# Editing a nanobody against shikimate kinase

The target is shikimate kinase from Pseudomonadota.

Target sequence: MKSKENLIFLGMMGSGKSSIGSLVAKKLQLNFIDIDNEIETELGLSIKKIFETKGENYFRKFEEKITLKKLKSKPVVISLGGGAFTNRNIRKEVIKNHLSFWLNWSDKILVNRIKNSKKRPLVSNASENEIIDLIKKRSNIYSKALYKIECDSLTKKEIVKKILNIYEAH

Starting nanobody, numbered sequentially along the chain: QVQLQESGGGLVEAGGSLRLSCLGSGLTYSYLLMGWFRQAPGKEREFVASIILSGDTTNYADSVKGRFTISRDNAKNTVYLQMSSLKPEDTAVYYCAGVALSFVEVWGQGTQVTVSS

Backbone model:
Amino acid sequence: MKSKENLIFLGMMGSGKSSIGSLVAKKLQLNFIDIDNEIETELGLSIKKIFETKGENYFRKFEEKITLKKLKSKPVVISLGGGAFTNRNIRKEVIKNHLSFWLNWSDKILVNRIKNSKKRPLVSNASENEIIDLIKKRSNIYSKALYKIECDSLTKKEIVKKILNIYEAH
Amino acid sequence: QVQLQESGGGLVEAGGSLRLSCLGSGLTYSYLLMGWFRQAPGKEREFVASIILSGDTTNYADSVKGRFTISRDNAKNTVYLQMSSLKPEDTAVYYCAGVALSFVEVWGQGTQVTVSS
């Protein structure tokens, strides 16, 4: 990987990809792009409203289009939406041409963060085993990222420093 | 466009049975978790049951355990709620919900279930 390629953050909801990504971007004096925010801005609708009025299939096609477009904006820091890495075209481009970072947390921490959120009544009312199943299915795909950052014992500052050290070695 | 559509609601006598269906459209195999909620008049919406994509893990509210069964048929993109031994307290609008790939929750419009005494 070349040091002028983009930095791409992925992980479960509650992993801190946008928070960490924005801090990394600030330290590197690069623009920060949150793909979900870009979609909402471009369409003038919230993600929830897009699903309700246009459907998931429409959202996924638009997500692919805008993500691939933003990946050509070099150098930038990008936070991917939680489902984006399941898209084969996005995944291939990210793995081949960019620095990708999976912000990984233990199941216990993610379950706690998910159940404490009121934004998703179905997920927060799910059993622990149902939530662990969701995490496992995503972890398999996220594990294809170039770098896995084990976050459990690290502060936000330490996570940022670890990412910056990896970036500077390229 | 409606992504989840409930059907099968209606009027039923106490002790009776009813089967609700929720038809998904679009990329319904991306609904990694599906479930049912209900809302009685003047009450907050409450969880009823949930099921993962494989169908082998389910969860039920205590108030419906042993009486309600959630299942799904992934080939038909449909989740079911089989309700038995119905009580007047089960009277509510029943909502289907699903969790998409980005953990966005998608909700149906609801179907009325009325249990007469």

All structures and outcomes described here are computed predictions that no measurement has verified.

## CDR2 and the surface around target Leu134

Problem: The binder's Asn59 hydrogen-bonds to the backbone of target Asn125 and rests against Ser127. What does N59Y do?

Solution: The edit is computed to be strongly unfavorable. No reliable binding arrangement emerges, perhaps because a bulky tyrosine cannot reproduce the small amide's hydrogen bond.

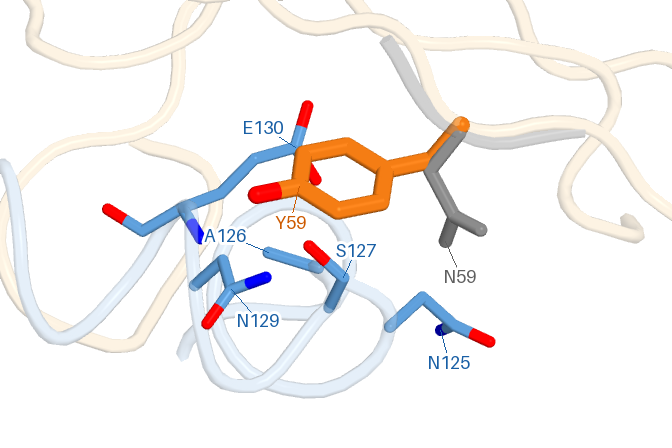
N59Y overlaid on the earlier pose near target Asn125 and Ser127, with the old side chain gray, the new one orange and target residues blue. In every panel, a dashed line is a polar contact in that particular model; only those that persist from model to model count as bonds in the text.

Problem: The binder's Leu32 touches target Leu134, while its Val99 touches target Leu122 and Val123. How do L32F and V99I fare together?

Solution: The pair is computed to be strongly unfavorable, and the nanobody cannot be placed with confidence. Crowding is plausible, but either edit could be responsible.

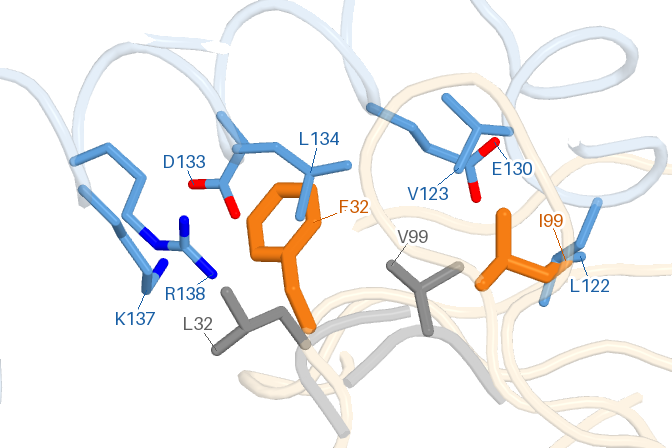
L32F and V99I overlaid on the earlier pose near target Leu122, Val123 and Leu134.

Problem: What if the binder's Leu32, against target Leu134, becomes acidic through L32E?

Solution: This is computed to be favorable, and L32E enters the running best. Glu32 keeps the Leu134 contact and adds a salt bridge to target Arg138, which probably explains the gain.

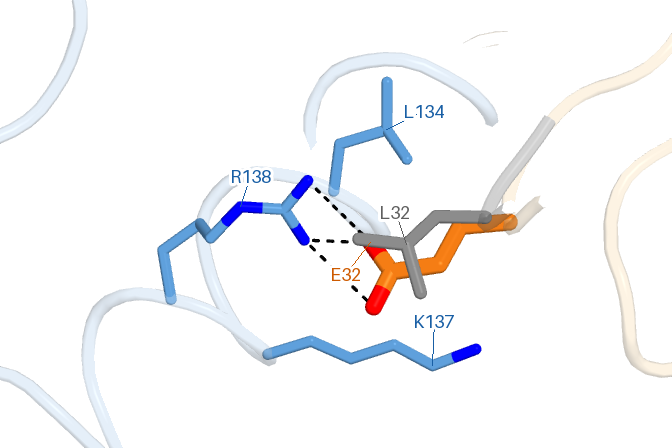
L32E with target Leu134, Lys137 and Arg138.

## Nonpolar contacts across the loops

Problem: The binder's Phe103, in CDR3, touches target Met12, Met13, Arg120, Leu134 and Arg138, and its backbone hydrogen-bonds to Arg120. What follows from F103L?

Solution: The round is computed to be neutral, so Phe103 stays. Leucine retains Met12, Arg138 and the backbone bond, while binder Leu101 gains contact with target Gly83. The aromatic ring appears dispensable.

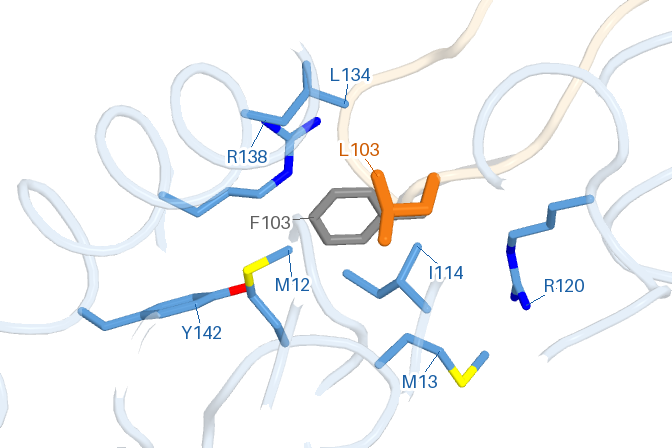
F103L with target Met12, Met13, Arg120 and Arg138.

Problem: In CDR1, Leu33 nestles among target Leu122, Val123, Ala126, Glu130 and Leu134. How does L33K fare?

Solution: It is computed to be strongly unfavorable, with no dependable pose. Burying a charge in this largely nonpolar patch probably costs more than nearby Glu130 can repay.

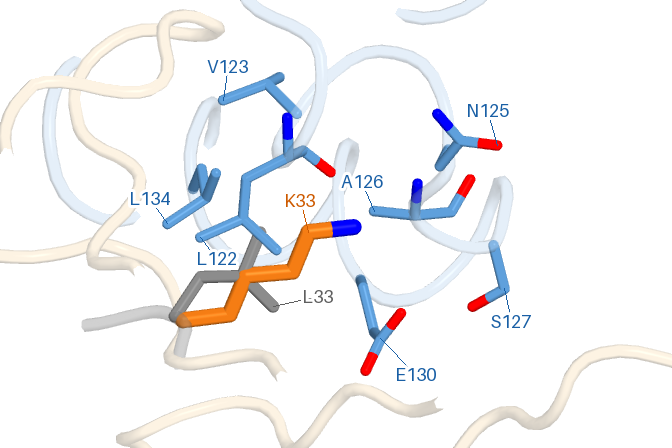
L33K overlaid on the earlier pose near target Leu122, Val123, Glu130 and Leu134.

Problem: The binder's Val106 leans on target Phe51. What does V106Y change?

Solution: The result is computed to be unfavorable. Tyrosine still meets Phe51 and CDR2 gains contacts, but binder Gln3 loses target Gly55 and binder Ser102 loses its hydrogen bond to target Arg60. The larger ring may shift how the nanobody sits.

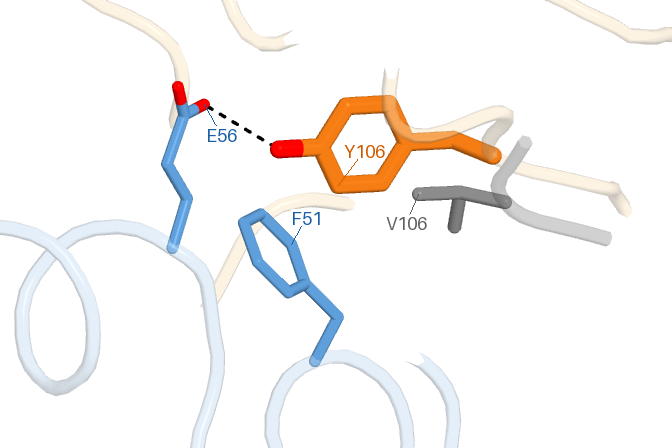
V106Y with target Phe51 and Glu56.

Problem: The binder's Tyr29 touches target Glu56, and its Ile52 touches target Glu130. What happens with Y29H and I52R?

Solution: Together they are computed to be unfavorable. His29 makes no lasting contact, while Arg52 keeps Glu130 and forms a salt bridge with target Asp133 but approaches the positive Lys137. Despite gains elsewhere, binder Leu33 loses some packing and Ser50 loses its hydrogen bond to target Glu130. These losses may matter, though neither edit is isolated.

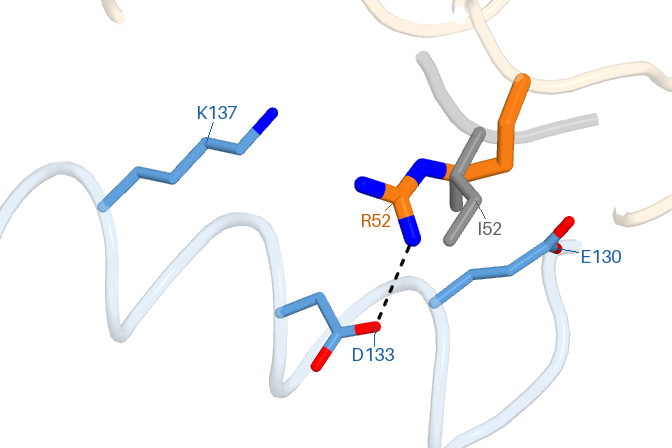
I52R with target Glu130, Asp133 and Lys137.

## Around target Arg120 and Arg138

Problem: The binder's Phe103 lies against both of these arginines, as well as target Met12, Met13 and Leu134. What does F103E do?

Solution: The edit is computed to be neutral and is not kept. Glu103 forms a salt bridge with Arg138, hydrogen-bonds to the Met13 backbone and preserves the backbone bond to Arg120. Polar gains may offset lost nonpolar packing.

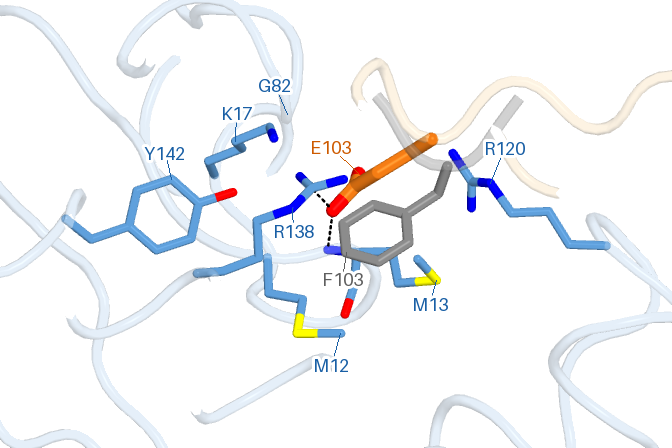
F103E with target Met13, Gly82, Arg120 and Arg138.

Problem: The binder's Glu105 lies along target Arg120, Pro121 and Leu122, hydrogen-bonding to the backbones of Leu122 and Val123. How does E105K fare?

Solution: Reversing the charge is computed to be strongly unfavorable, and the pose becomes uncertain. Lysine cannot accept hydrogen bonds from backbone amides, and Arg120 probably repels it.

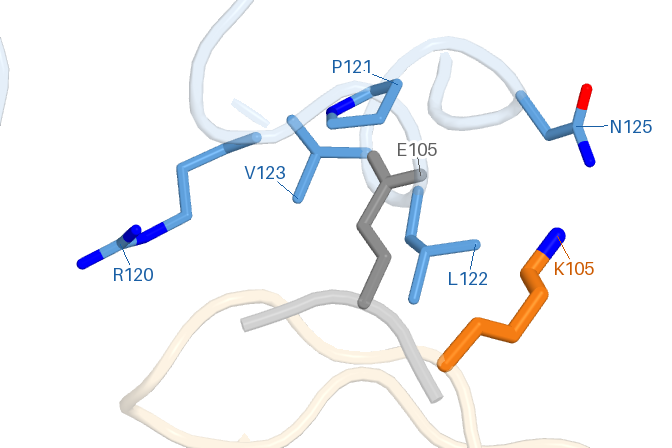
E105K with target Arg120, Pro121, Leu122 and Val123.

Problem: The binder's Glu32 touches target Leu134 and pairs with Arg138. What comes of shortening it through E32D?

Solution: The change is computed to be neutral, leaving Glu32 in place. Aspartate makes both interactions too, suggesting that charge matters more than length here.

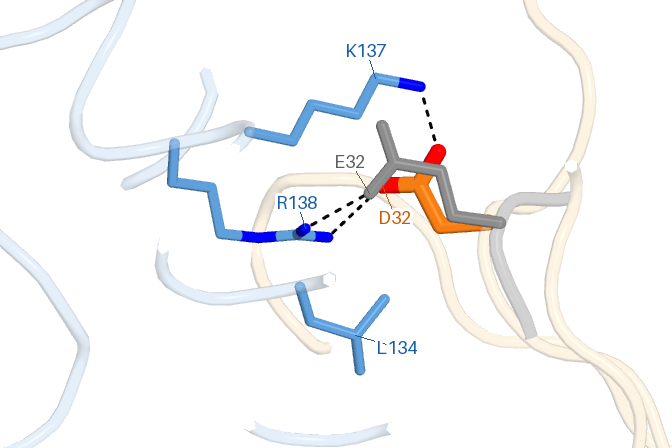
E32D with target Leu134, Lys137 and Arg138.

## CDR2 beside target Glu130

Problem: The binder's Thr57 rests on target Glu130. What is the effect of T57Y?

Solution: It is computed to be favorable, and T57Y joins L32E in the running best. Tyr57 lies against target Asn129, while binder Ile52 gains target Asp133. Broader coverage of this helix is a likely reason.

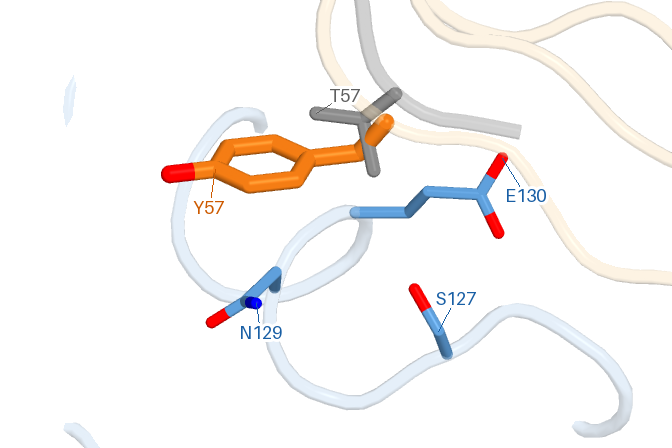
T57Y with target Ser127, Asn129 and Glu130.

## CDR3 and neighboring CDR1

Problem: The binder's Ser102 hydrogen-bonds to target Arg60. How does S102Y fare?

Solution: This round is computed to be strongly unfavorable. Tyrosine touches target Phe59, Arg60, Glu63 and Gly83 but lacks the hydrogen bond. Its bulk may be hard for the loop to accommodate.

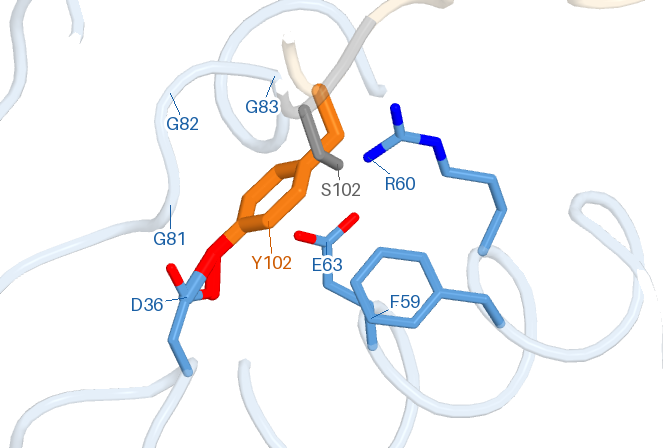
S102Y with target Phe59, Arg60, Glu63 and Gly83.

Problem: The backbone of binder Leu101 hydrogen-bonds to target Arg138. What does L101E do?

Solution: The edit is computed to be strongly unfavorable, yielding no trustworthy pose. Glutamate could make the same backbone bond, so the contacts do not explain the result.

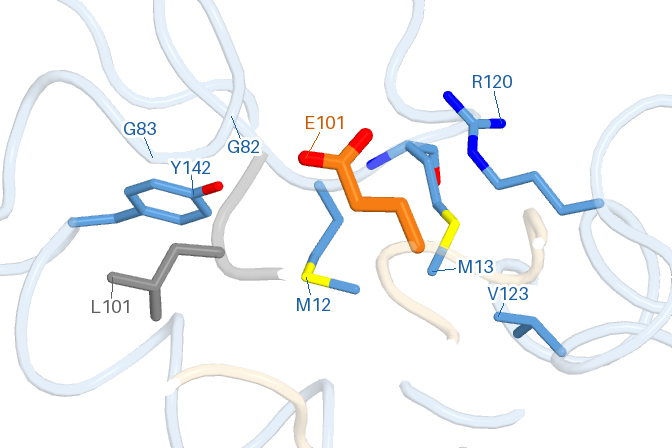
L101E overlaid on the earlier pose near target Met12, Met13, Gly83 and Arg120.

Problem: The binder's Met34 only grazes target Leu122, while its Val99 touches Leu122 and Val123. What happens with M34D and V99L?

Solution: The pair is computed to be favorable, and both edits enter the running best. Asp34 remains marginal, and Leu99 now meets target Leu134. Binder Ser102 trades its Arg60 bond for contact with target Phe59. Repacking may help, but the two edits' contributions cannot be separated.

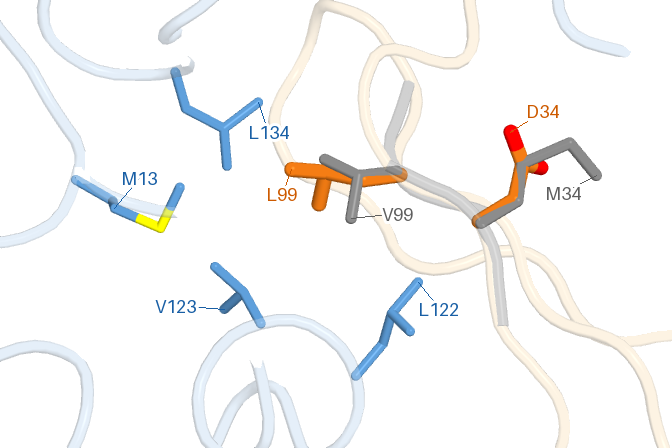
M34D and V99L with target Leu122, Val123 and Leu134.

Problem: The binder's Ser102 now touches target Phe59, and its Phe103 meets target Met12, Met13, Gly82, Arg120 and Arg138. How do S102Y and F103D fare?

Solution: They are computed to be unfavorable. Tyr102 touches target Gly83, while Asp103 retains only Met13 and Arg120. Binder Leu101 loses its backbone bonds to Gly83 and Arg138, and binder Val106 leaves target Phe51, suggesting that the pair displaces CDR3.

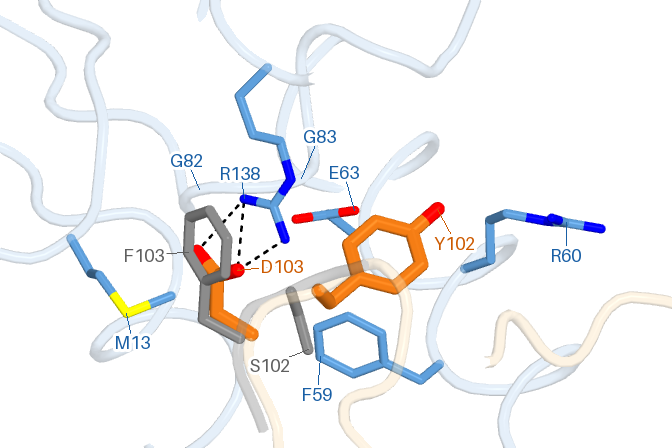
S102Y and F103D with target Met13, Phe59, Gly83 and Arg138.

Problem: The binder's Leu101 bonds through its backbone to target Gly83 and Arg138, and its Ser102 touches target Phe59. What follows from L101E with S102Y?

Solution: This combination is computed to be unfavorable. Glu101 forms salt bridges with target Arg60 and Arg138 but sits near the negative Glu56. Tyr102 hydrogen-bonds to target Glu63 and the Ala84 backbone. Repulsion, lost backbone bonds and reduced packing by binder Leu99 may outweigh these additions.

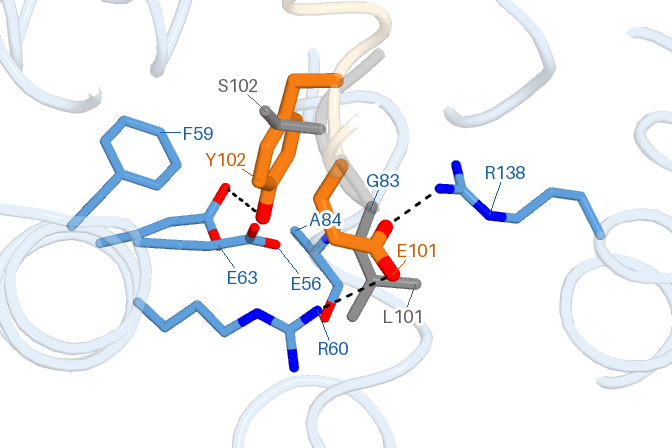
L101E and S102Y with target Glu56, Arg60, Glu63 and Arg138.

Problem: With binder Ser102 against target Phe59, what does S102Y alone do to the current running best?

Solution: Alone, it is computed to be unfavorable. Tyr102 packs widely and bonds to target Glu63 and the Ala84 backbone, yet binder Leu101 loses its backbone bonds and Leu99 leaves target Leu134. The ring seems to gain contacts at its neighbors' expense.

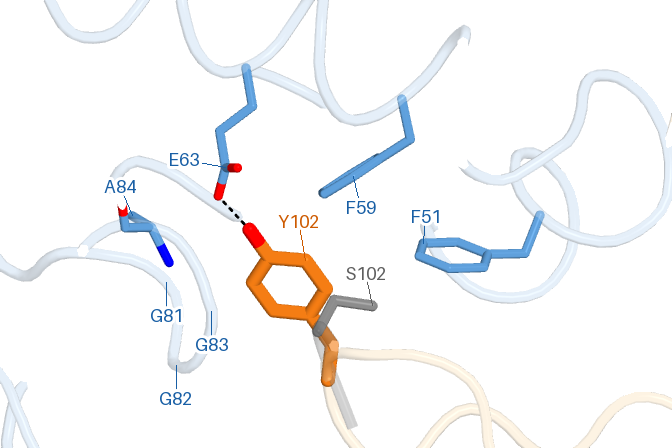
S102Y with target Phe51, Phe59, Glu63 and Ala84.

## The whole interface

The best design overall carries L32E, M34D, T57Y and V99L, and is computed to be far more favorable than the start.

Final sequence: QVQLQESGGGLVEAGGSLRLSCLGSGLTYSYELDGWFRQAPGKEREFVASIILSGDYTNYADSVKGRFTISRDNAKNTVYLQMSSLKPEDTAVYYCAGLALSFVEVWGQGTQVTVSS

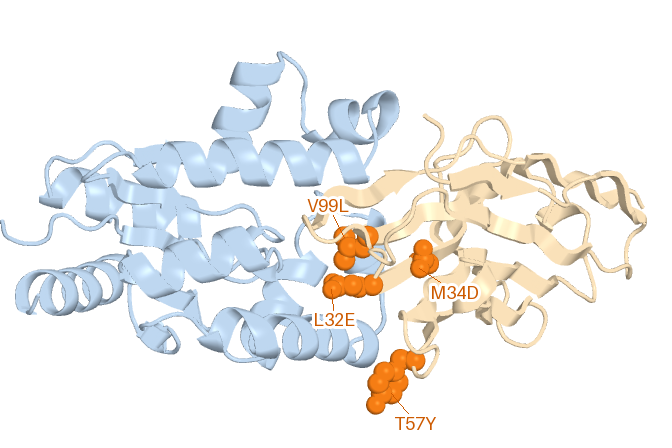
The final complex, with the target pale blue, the binder pale orange and side chains that differ from the start as orange spheres.

The predictions favor a binder with nonpolar Leu33 against target Leu122, Val123 and Leu134, and an acid of either length at position 32 to pair with target Arg138. They favor keeping Asn59 and Glu105, whose side chains hydrogen-bond to the target's backbone, and placing tyrosine at 57 beside target Asn129. Binder Asp34 and Leu99 are supported only as a pair.

In CDR3, the predictions prefer leucine at 101 and compact side chains at 102 and 106. Position 103 accepts phenylalanine, leucine or glutamate, each preserving the backbone bond to target Arg120. They disfavor lysine at 33 or 105, glutamate at 101, and tyrosine at 59, 102 or 106. Extra contacts appear to be worth little when they displace existing hydrogen bonds.